Scientist: Which surface of acylphosphatase does this nanobody cover? Here are the sequences.

Target: MTEARHVIVEGRVQGVGFRAWTRDTAQELTLKGWVRNREDGNVEAHIEGPEGQIDRMMRRLHDGPMAARVDRVQADPAEQIGAVDFEIRS

Starting binder: EVQLVESGGGTVQPGGSLRLSCEVSGTIYIAIAMGWDRQAPGKQRELVATILKDGITEYADSVKGRFAISRDKDKNTVYLEMNNLKPEDTAVYYCDVITADGSGNTYLRSWGQGTQVTVSS

This is the structural model for those sequences.
């Protein structure tokens, strides 16, 4: 069963390769959706896939790439959009 | 607020074994993950093992087949069995837990103070 989450990542998470890391990690976990930088300094993502793989992704988001510092992650249920890949958005 | 206390560290020879324990106390909401990271001198902290709320485990490639993470839900304790230890496993090992805050949708990580593991001849 496919689930979806809308995610906000807070911390030192822009300018550190976070979006590329997120796409690569999501692809490894066979998750679909998108990731983007927000004007407030946060990273925003939409993540679709099996609940177990979403849980793995949520855990990994607390690590991020080497240069990141993740302070908190907010995750809310979301409507599926039928994503077929995982992309970086502007 | 959550408190984490690690124990079980020490010095062993290569090929030896240790069992780390982490007792989690304080105000505890549903934890989405509990686990262990480590930091060797002069290196960045790295993930060692994690156990998710449904019991799914993940391990760093360098420890797969040698380390095992487990959880005792009744005592709110997480364990790391470390077997066939190698000099490169020498590090401070930190327990962590990721729990929801009072909103239920915002997740925070809490860390312990660490326990030293030394593998040397």

Colleague: It covers a helix and the strand beside it. The target's helix is rich in charge, with Asp55, Arg56, Arg59, Arg60 and Asp63, and meets the binder's CDR2 and parts of CDR1, CDR3 and the framework. CDR3 also pairs with the strand, from Arg72 to Asp76. Numbering is sequential along each chain, not an antibody scheme. Every structure and effect on binding here is computed by a model, not measured.

Scientist: With the starting design as the baseline, does N105S make a better or a worse binder?

Colleague: Neither; it is predicted to stay comparable. Asn105 in CDR3 makes a backbone hydrogen bond with the target's Ala75 and a hydrogen bond to Asp76, and serine, also small and polar, keeps both. The binder's Lys53 gains a salt bridge with the target's Glu51, to no evident benefit. The baseline stands.

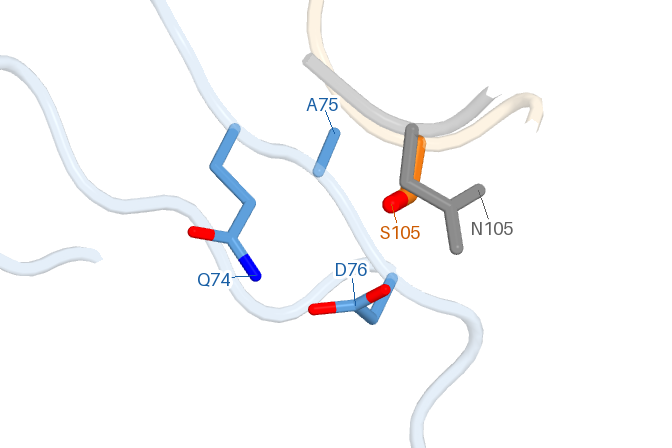
N105S beside target Gln74, Ala75 and Asp76, with the old side chain gray, the new one orange and target residues blue. Only one of the repeated predictions is pictured each time, with dashes for its possible hydrogen bonds; the text goes by what most predictions agree on, which may be fewer bonds.

Scientist: Does R109L make the binder stick better?

Colleague: No, predicted binding is far worse. Arg109 in CDR3 rests against the target's His62, hydrogen-bonds to its backbone and forms a salt bridge with Asp63, although it sits near the like-charged Arg59. Leucine's side chain can make neither polar link, which may be why the model finds no reliable placement for this mutant.

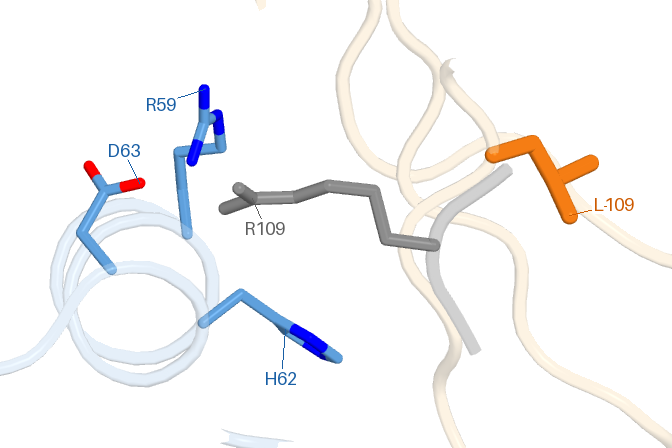
R109L with target Arg59, His62 and Asp63.

Scientist: Would E58V hurt the binder's grip?

Colleague: Yes, it is expected to weaken it. Glu58 in CDR2 lies against the target's Arg56 and forms salt bridges with both Arg56 and Arg60. Valine, short and uncharged, makes no lasting contact. The binder's Thr50 gains packing on Arg59, but that apparently cannot replace the charge pairing.

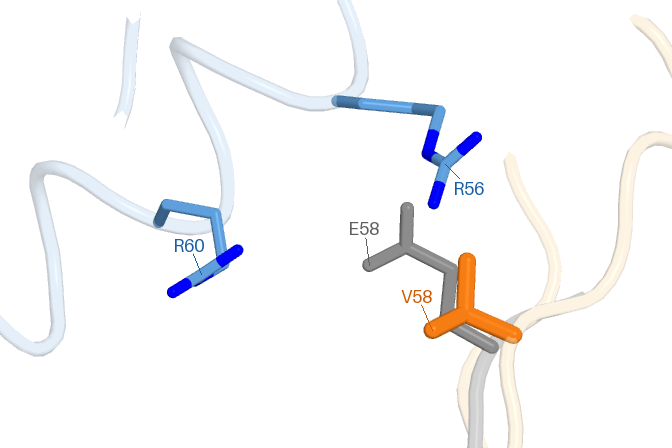
E58V with target Arg56 and Arg60.

Scientist: Is the L52D mutant better, worse or the same?

Colleague: Far worse, by prediction. Leu52 in CDR2 nestles against the target's Asp55, Arg56 and Arg59, and with aspartate there the model cannot settle on a complex. Two arginines might seem to invite an acid, but their long stems also offer nonpolar surface. Aspartate probably loses that packing and brings a negative charge close to Asp55.

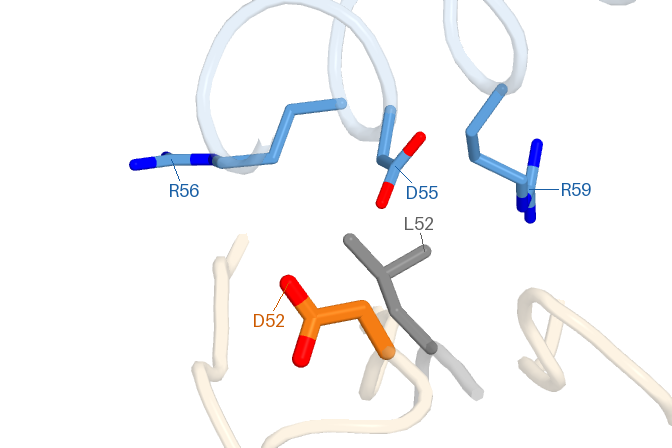
L52D with target Asp55, Arg56 and Arg59.

Scientist: Does Y107V give a better or a worse binder?

Colleague: A much worse one in the model, with no dependable binding mode. Tyr107 in CDR3 pairs backbone to backbone with the target's Val73. Valine could in principle make that bond too, so the side chain seems to matter in a way this contact doesn't explain.

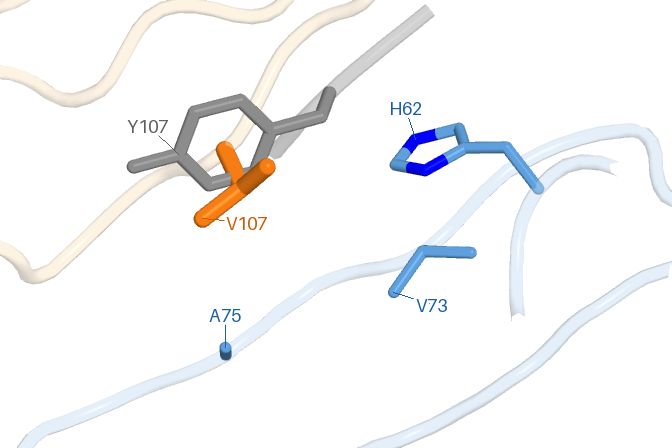
Y107V with target His62, Val73 and Ala75.

Scientist: Does R109N improve binding?

Colleague: No, it is predicted to make it far worse. Asparagine touches the target's His62 and Val73 but loses arginine's salt bridge to Asp63 and its bond to the His62 backbone. The binder shifts, gaining contacts through Ile32, Leu47 and Lys53, while Leu52 leaves the target's Arg59 and Asn105 loses its bond to Asp76. Taken with leucine, this suggests that position 109 needs arginine's reach and charge.

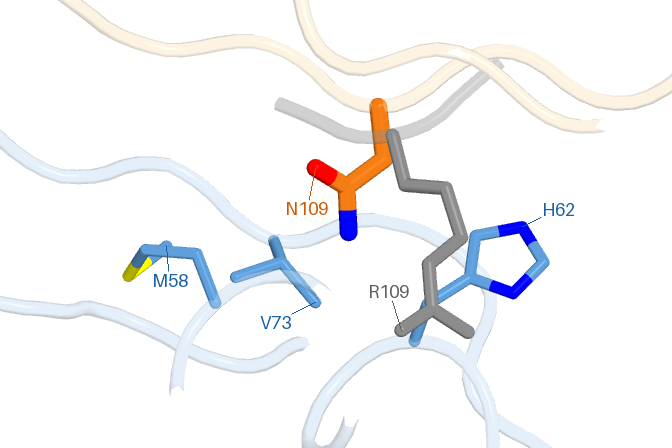
R109N with target Met58, His62 and Val73, the old binder laid onto the new pose.

Scientist: Would Y107K hurt the grip?

Colleague: Yes, the model expects a large loss. The binder's Tyr107 had its backbone bond to the target's Val73, whereas the lysine mutant has no trustworthy placement. Lysine is long where valine is short, so length alone seems not to replace tyrosine.

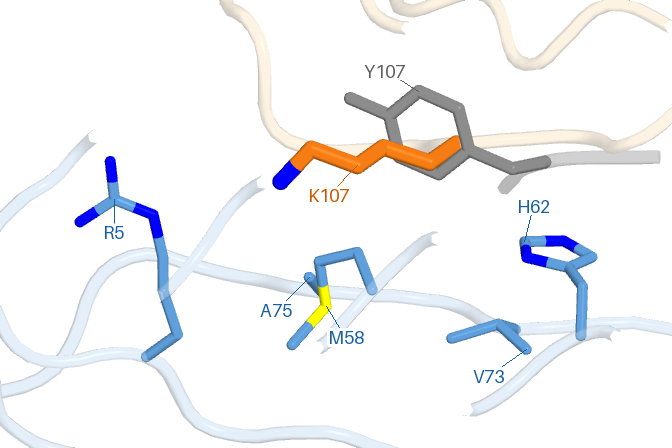
Y107K with target Arg5, Met58, His62, Val73 and Ala75.

Scientist: Is T106V better, worse or the same?

Colleague: The same, as computed. Thr106 in CDR3 leans on the target's Arg72. Valine, similar in shape, keeps that contact and adds Gln74, while the binder's Asn105 and Tyr107 gain packing on Asp76 and Ala75. The hydroxyl looks dispensable, but the extra contacts bring no clear gain, so threonine stays.

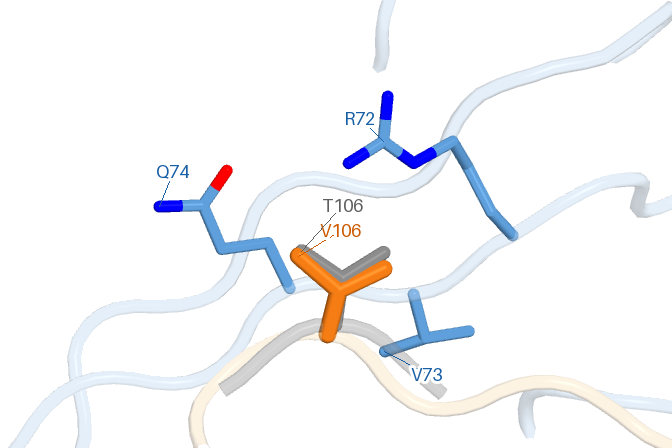
T106V with target Arg72, Val73 and Gln74.

Scientist: Does L108T make a better or a worse binder?

Colleague: A better one, the model predicts, and it becomes the baseline. Leucine and threonine at this CDR3 position both lie against the target's Arg72, so the contacts don't explain the gain. A more polar side chain may simply suit this charged stretch of strand.

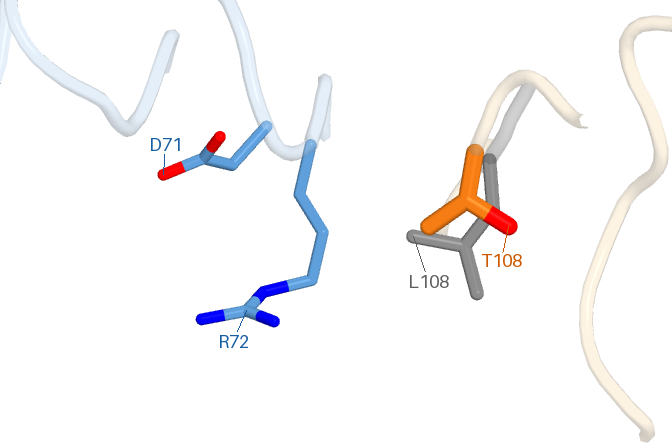
L108T with target Asp71 and Arg72.

Scientist: Does T108Q make it stick better?

Colleague: No, predicted binding stays roughly where it was. Glutamine meets the target's Arg72 just as threonine does. Two differently shaped polar residues performing alike suggests that polarity counts for more than shape here. The baseline keeps Thr108.

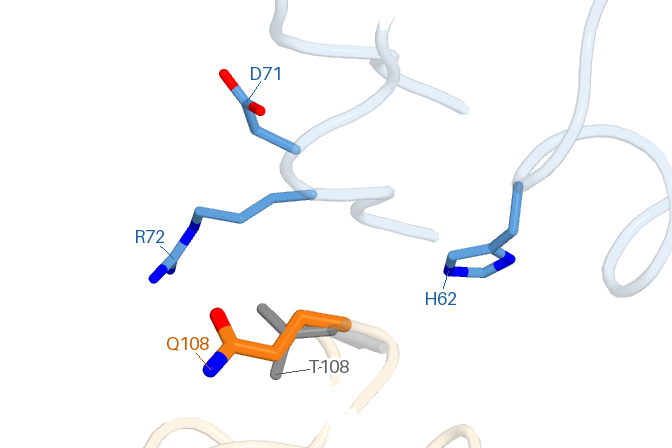
T108Q with target His62, Asp71 and Arg72.

Scientist: With Thr108 in place, would Y107V hurt the grip?

Colleague: Yes, it is predicted to weaken it greatly. In this baseline, Tyr107 sits against the target's Met58 besides pairing with Val73, and valine again leaves the model unsure where the binder goes. It may be too short to reach across to the helix.

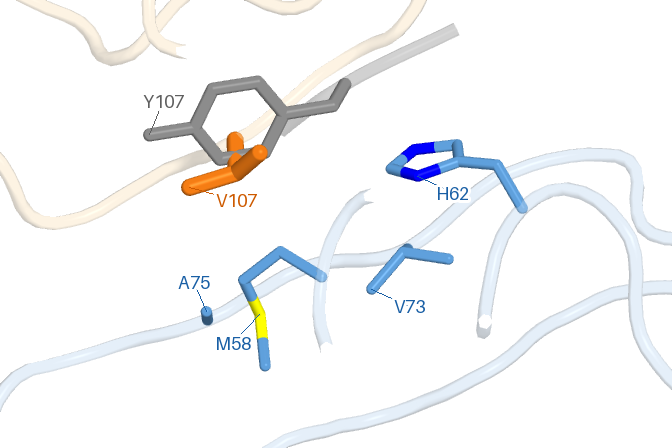
Y107V with target Met58, His62, Val73 and Ala75.

Scientist: Is L52I better, worse or the same?

Colleague: Better, by prediction, so the swap joins Thr108 in the baseline. Isoleucine covers the same target residues as leucine, Asp55, Arg56 and Arg59, and the binder's neighboring Lys53 now also packs against Asp55. Unlike aspartate, it keeps the position hydrophobic, and its different branching may fit the helix more closely.

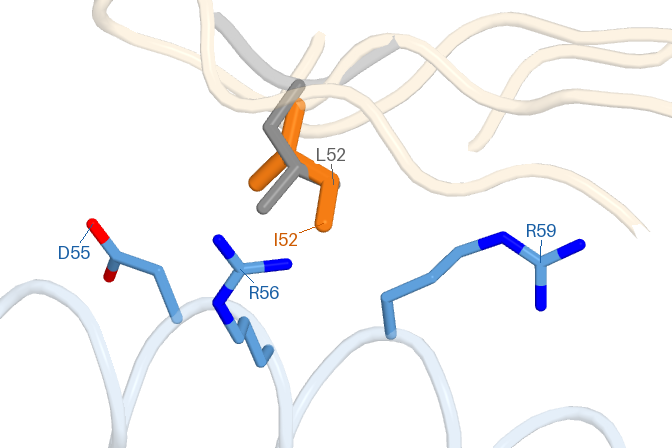
L52I with target Asp55, Arg56 and Arg59.

Scientist: On this baseline, does N105S give a better or a worse binder?

Colleague: Neither; the prediction is comparable again. Serine keeps the backbone bond to the target's Ala75, though this time it loses the bond to Asp76, and the binder's Ala33 slips off Arg59. The Asp76 bond therefore seems to contribute little. Asn105 stays.

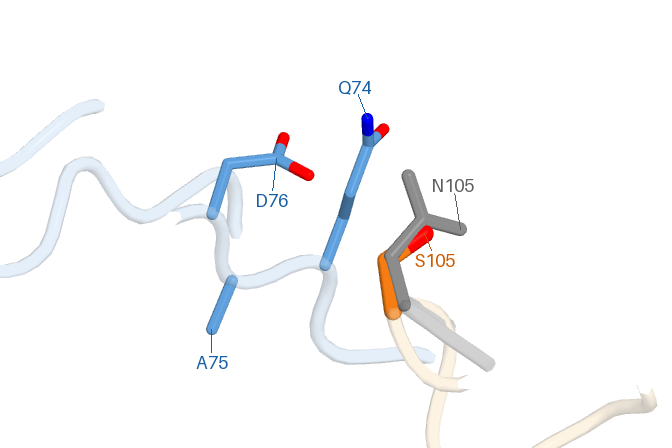
N105S with target Gln74, Ala75 and Asp76.

Scientist: Does Y107E make the binder stick better?

Colleague: No, modelled binding is about unchanged, and tyrosine stays. Glutamate preserves the backbone pairing with the target's Val73 and adds a hydrogen bond to His62. Elsewhere, the binder's Thr57 gains a backbone hydrogen bond to Arg56, while Ala33 and Lys53 lose packing on Arg59 and Asp55. So a ring is not essential here. Perhaps the His62 bond compensates in a way valine and lysine cannot, though those swaps were made on earlier baselines.

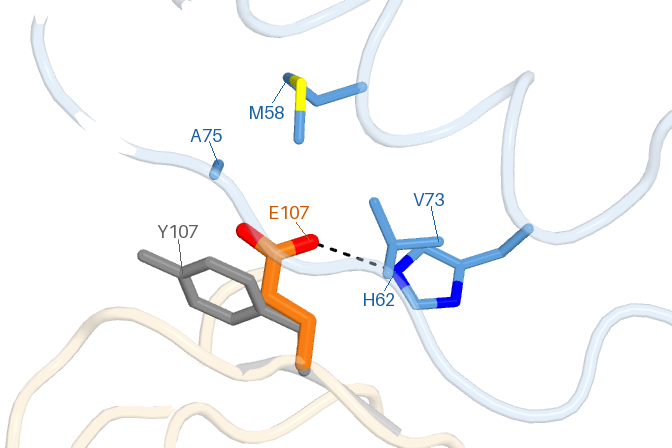
Y107E with target Met58, His62, Val73 and Ala75.

Scientist: Would I32F hurt the grip?

Colleague: No, it is predicted to improve it, and this mutant becomes the baseline. Ile32 in CDR1 has no consistent contact with the target, whereas phenylalanine reaches Asp55, Met58 and Arg59. The ring plausibly helps by covering the methionine and the arginine's stem. The binder also gains a salt bridge from Lys53 to Glu51 and a backbone hydrogen bond from Thr57 to Arg56, while Ala33 loses its packing on Arg59.

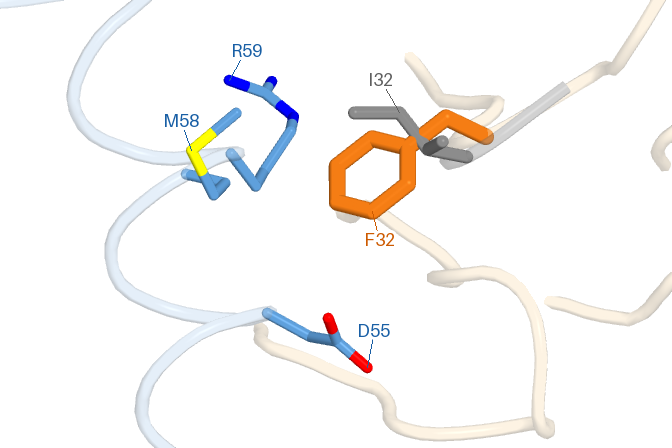
I32F with target Asp55, Met58 and Arg59.

Scientist: Is A33K better, worse or the same?

Colleague: Far worse in the prediction, with no credible placement. Ala33 in CDR1 only grazes the target's Arg59. Lysine would put bulk and positive charge beside an arginine already surrounded by binder side chains, so crowding, repulsion or both are likely causes. Alanine stays.

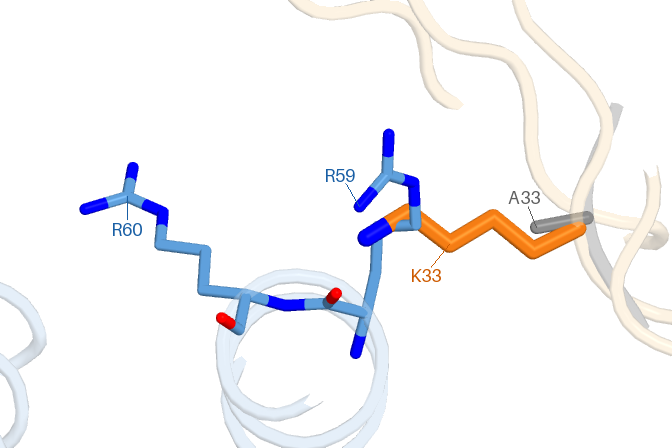
A33K with target Arg59 and Arg60, the mutant laid onto the earlier design's pose.

Scientist: Which design is best overall?

Colleague: The one carrying L108T, L52I and I32F. It is predicted to bind far better than the starting design, and the model is confident of its interface.

Final binder: EVQLVESGGGTVQPGGSLRLSCEVSGTIYIAFAMGWDRQAPGKQRELVATIIKDGITEYADSVKGRFAISRDKDKNTVYLEMNNLKPEDTAVYYCDVITADGSGNTYTRSWGQGTQVTVSS

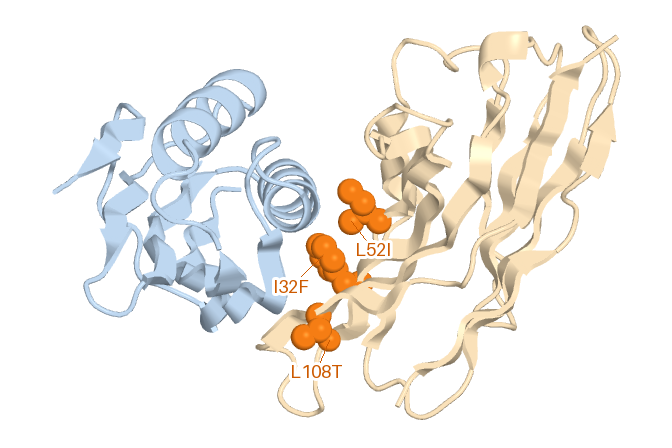
The whole final complex, with the target pale blue, the binder pale orange and the side chains changed by I32F, L52I and L108T as orange spheres.

Scientist: So what does this target want from a binder?

Colleague: On the helix, the predictions favor hydrophobic packing flanked by matched charges. The binder's Phe32 and Ile52 together cover the target's Asp55, Arg56, Met58 and Arg59. Around them, Glu58 pairs with Arg56 and Arg60, and Arg109 holds His62 and Asp63. Lys53 and Asp96 add salt bridges, though no swap tests them.

Along the strand, they favor CDR3 backbone pairing from positions 105 and 107 to the target's Ala75 and Val73. Position 107 takes tyrosine or glutamate, and 108 does well with a polar residue such as threonine or glutamine. Positions 105 and 106 tolerate serine and valine respectively.

The swaps to avoid, by these predictions, are those that remove the charge at binder position 58 or 109, or that put aspartate at 52, lysine at 33, or valine or lysine at 107.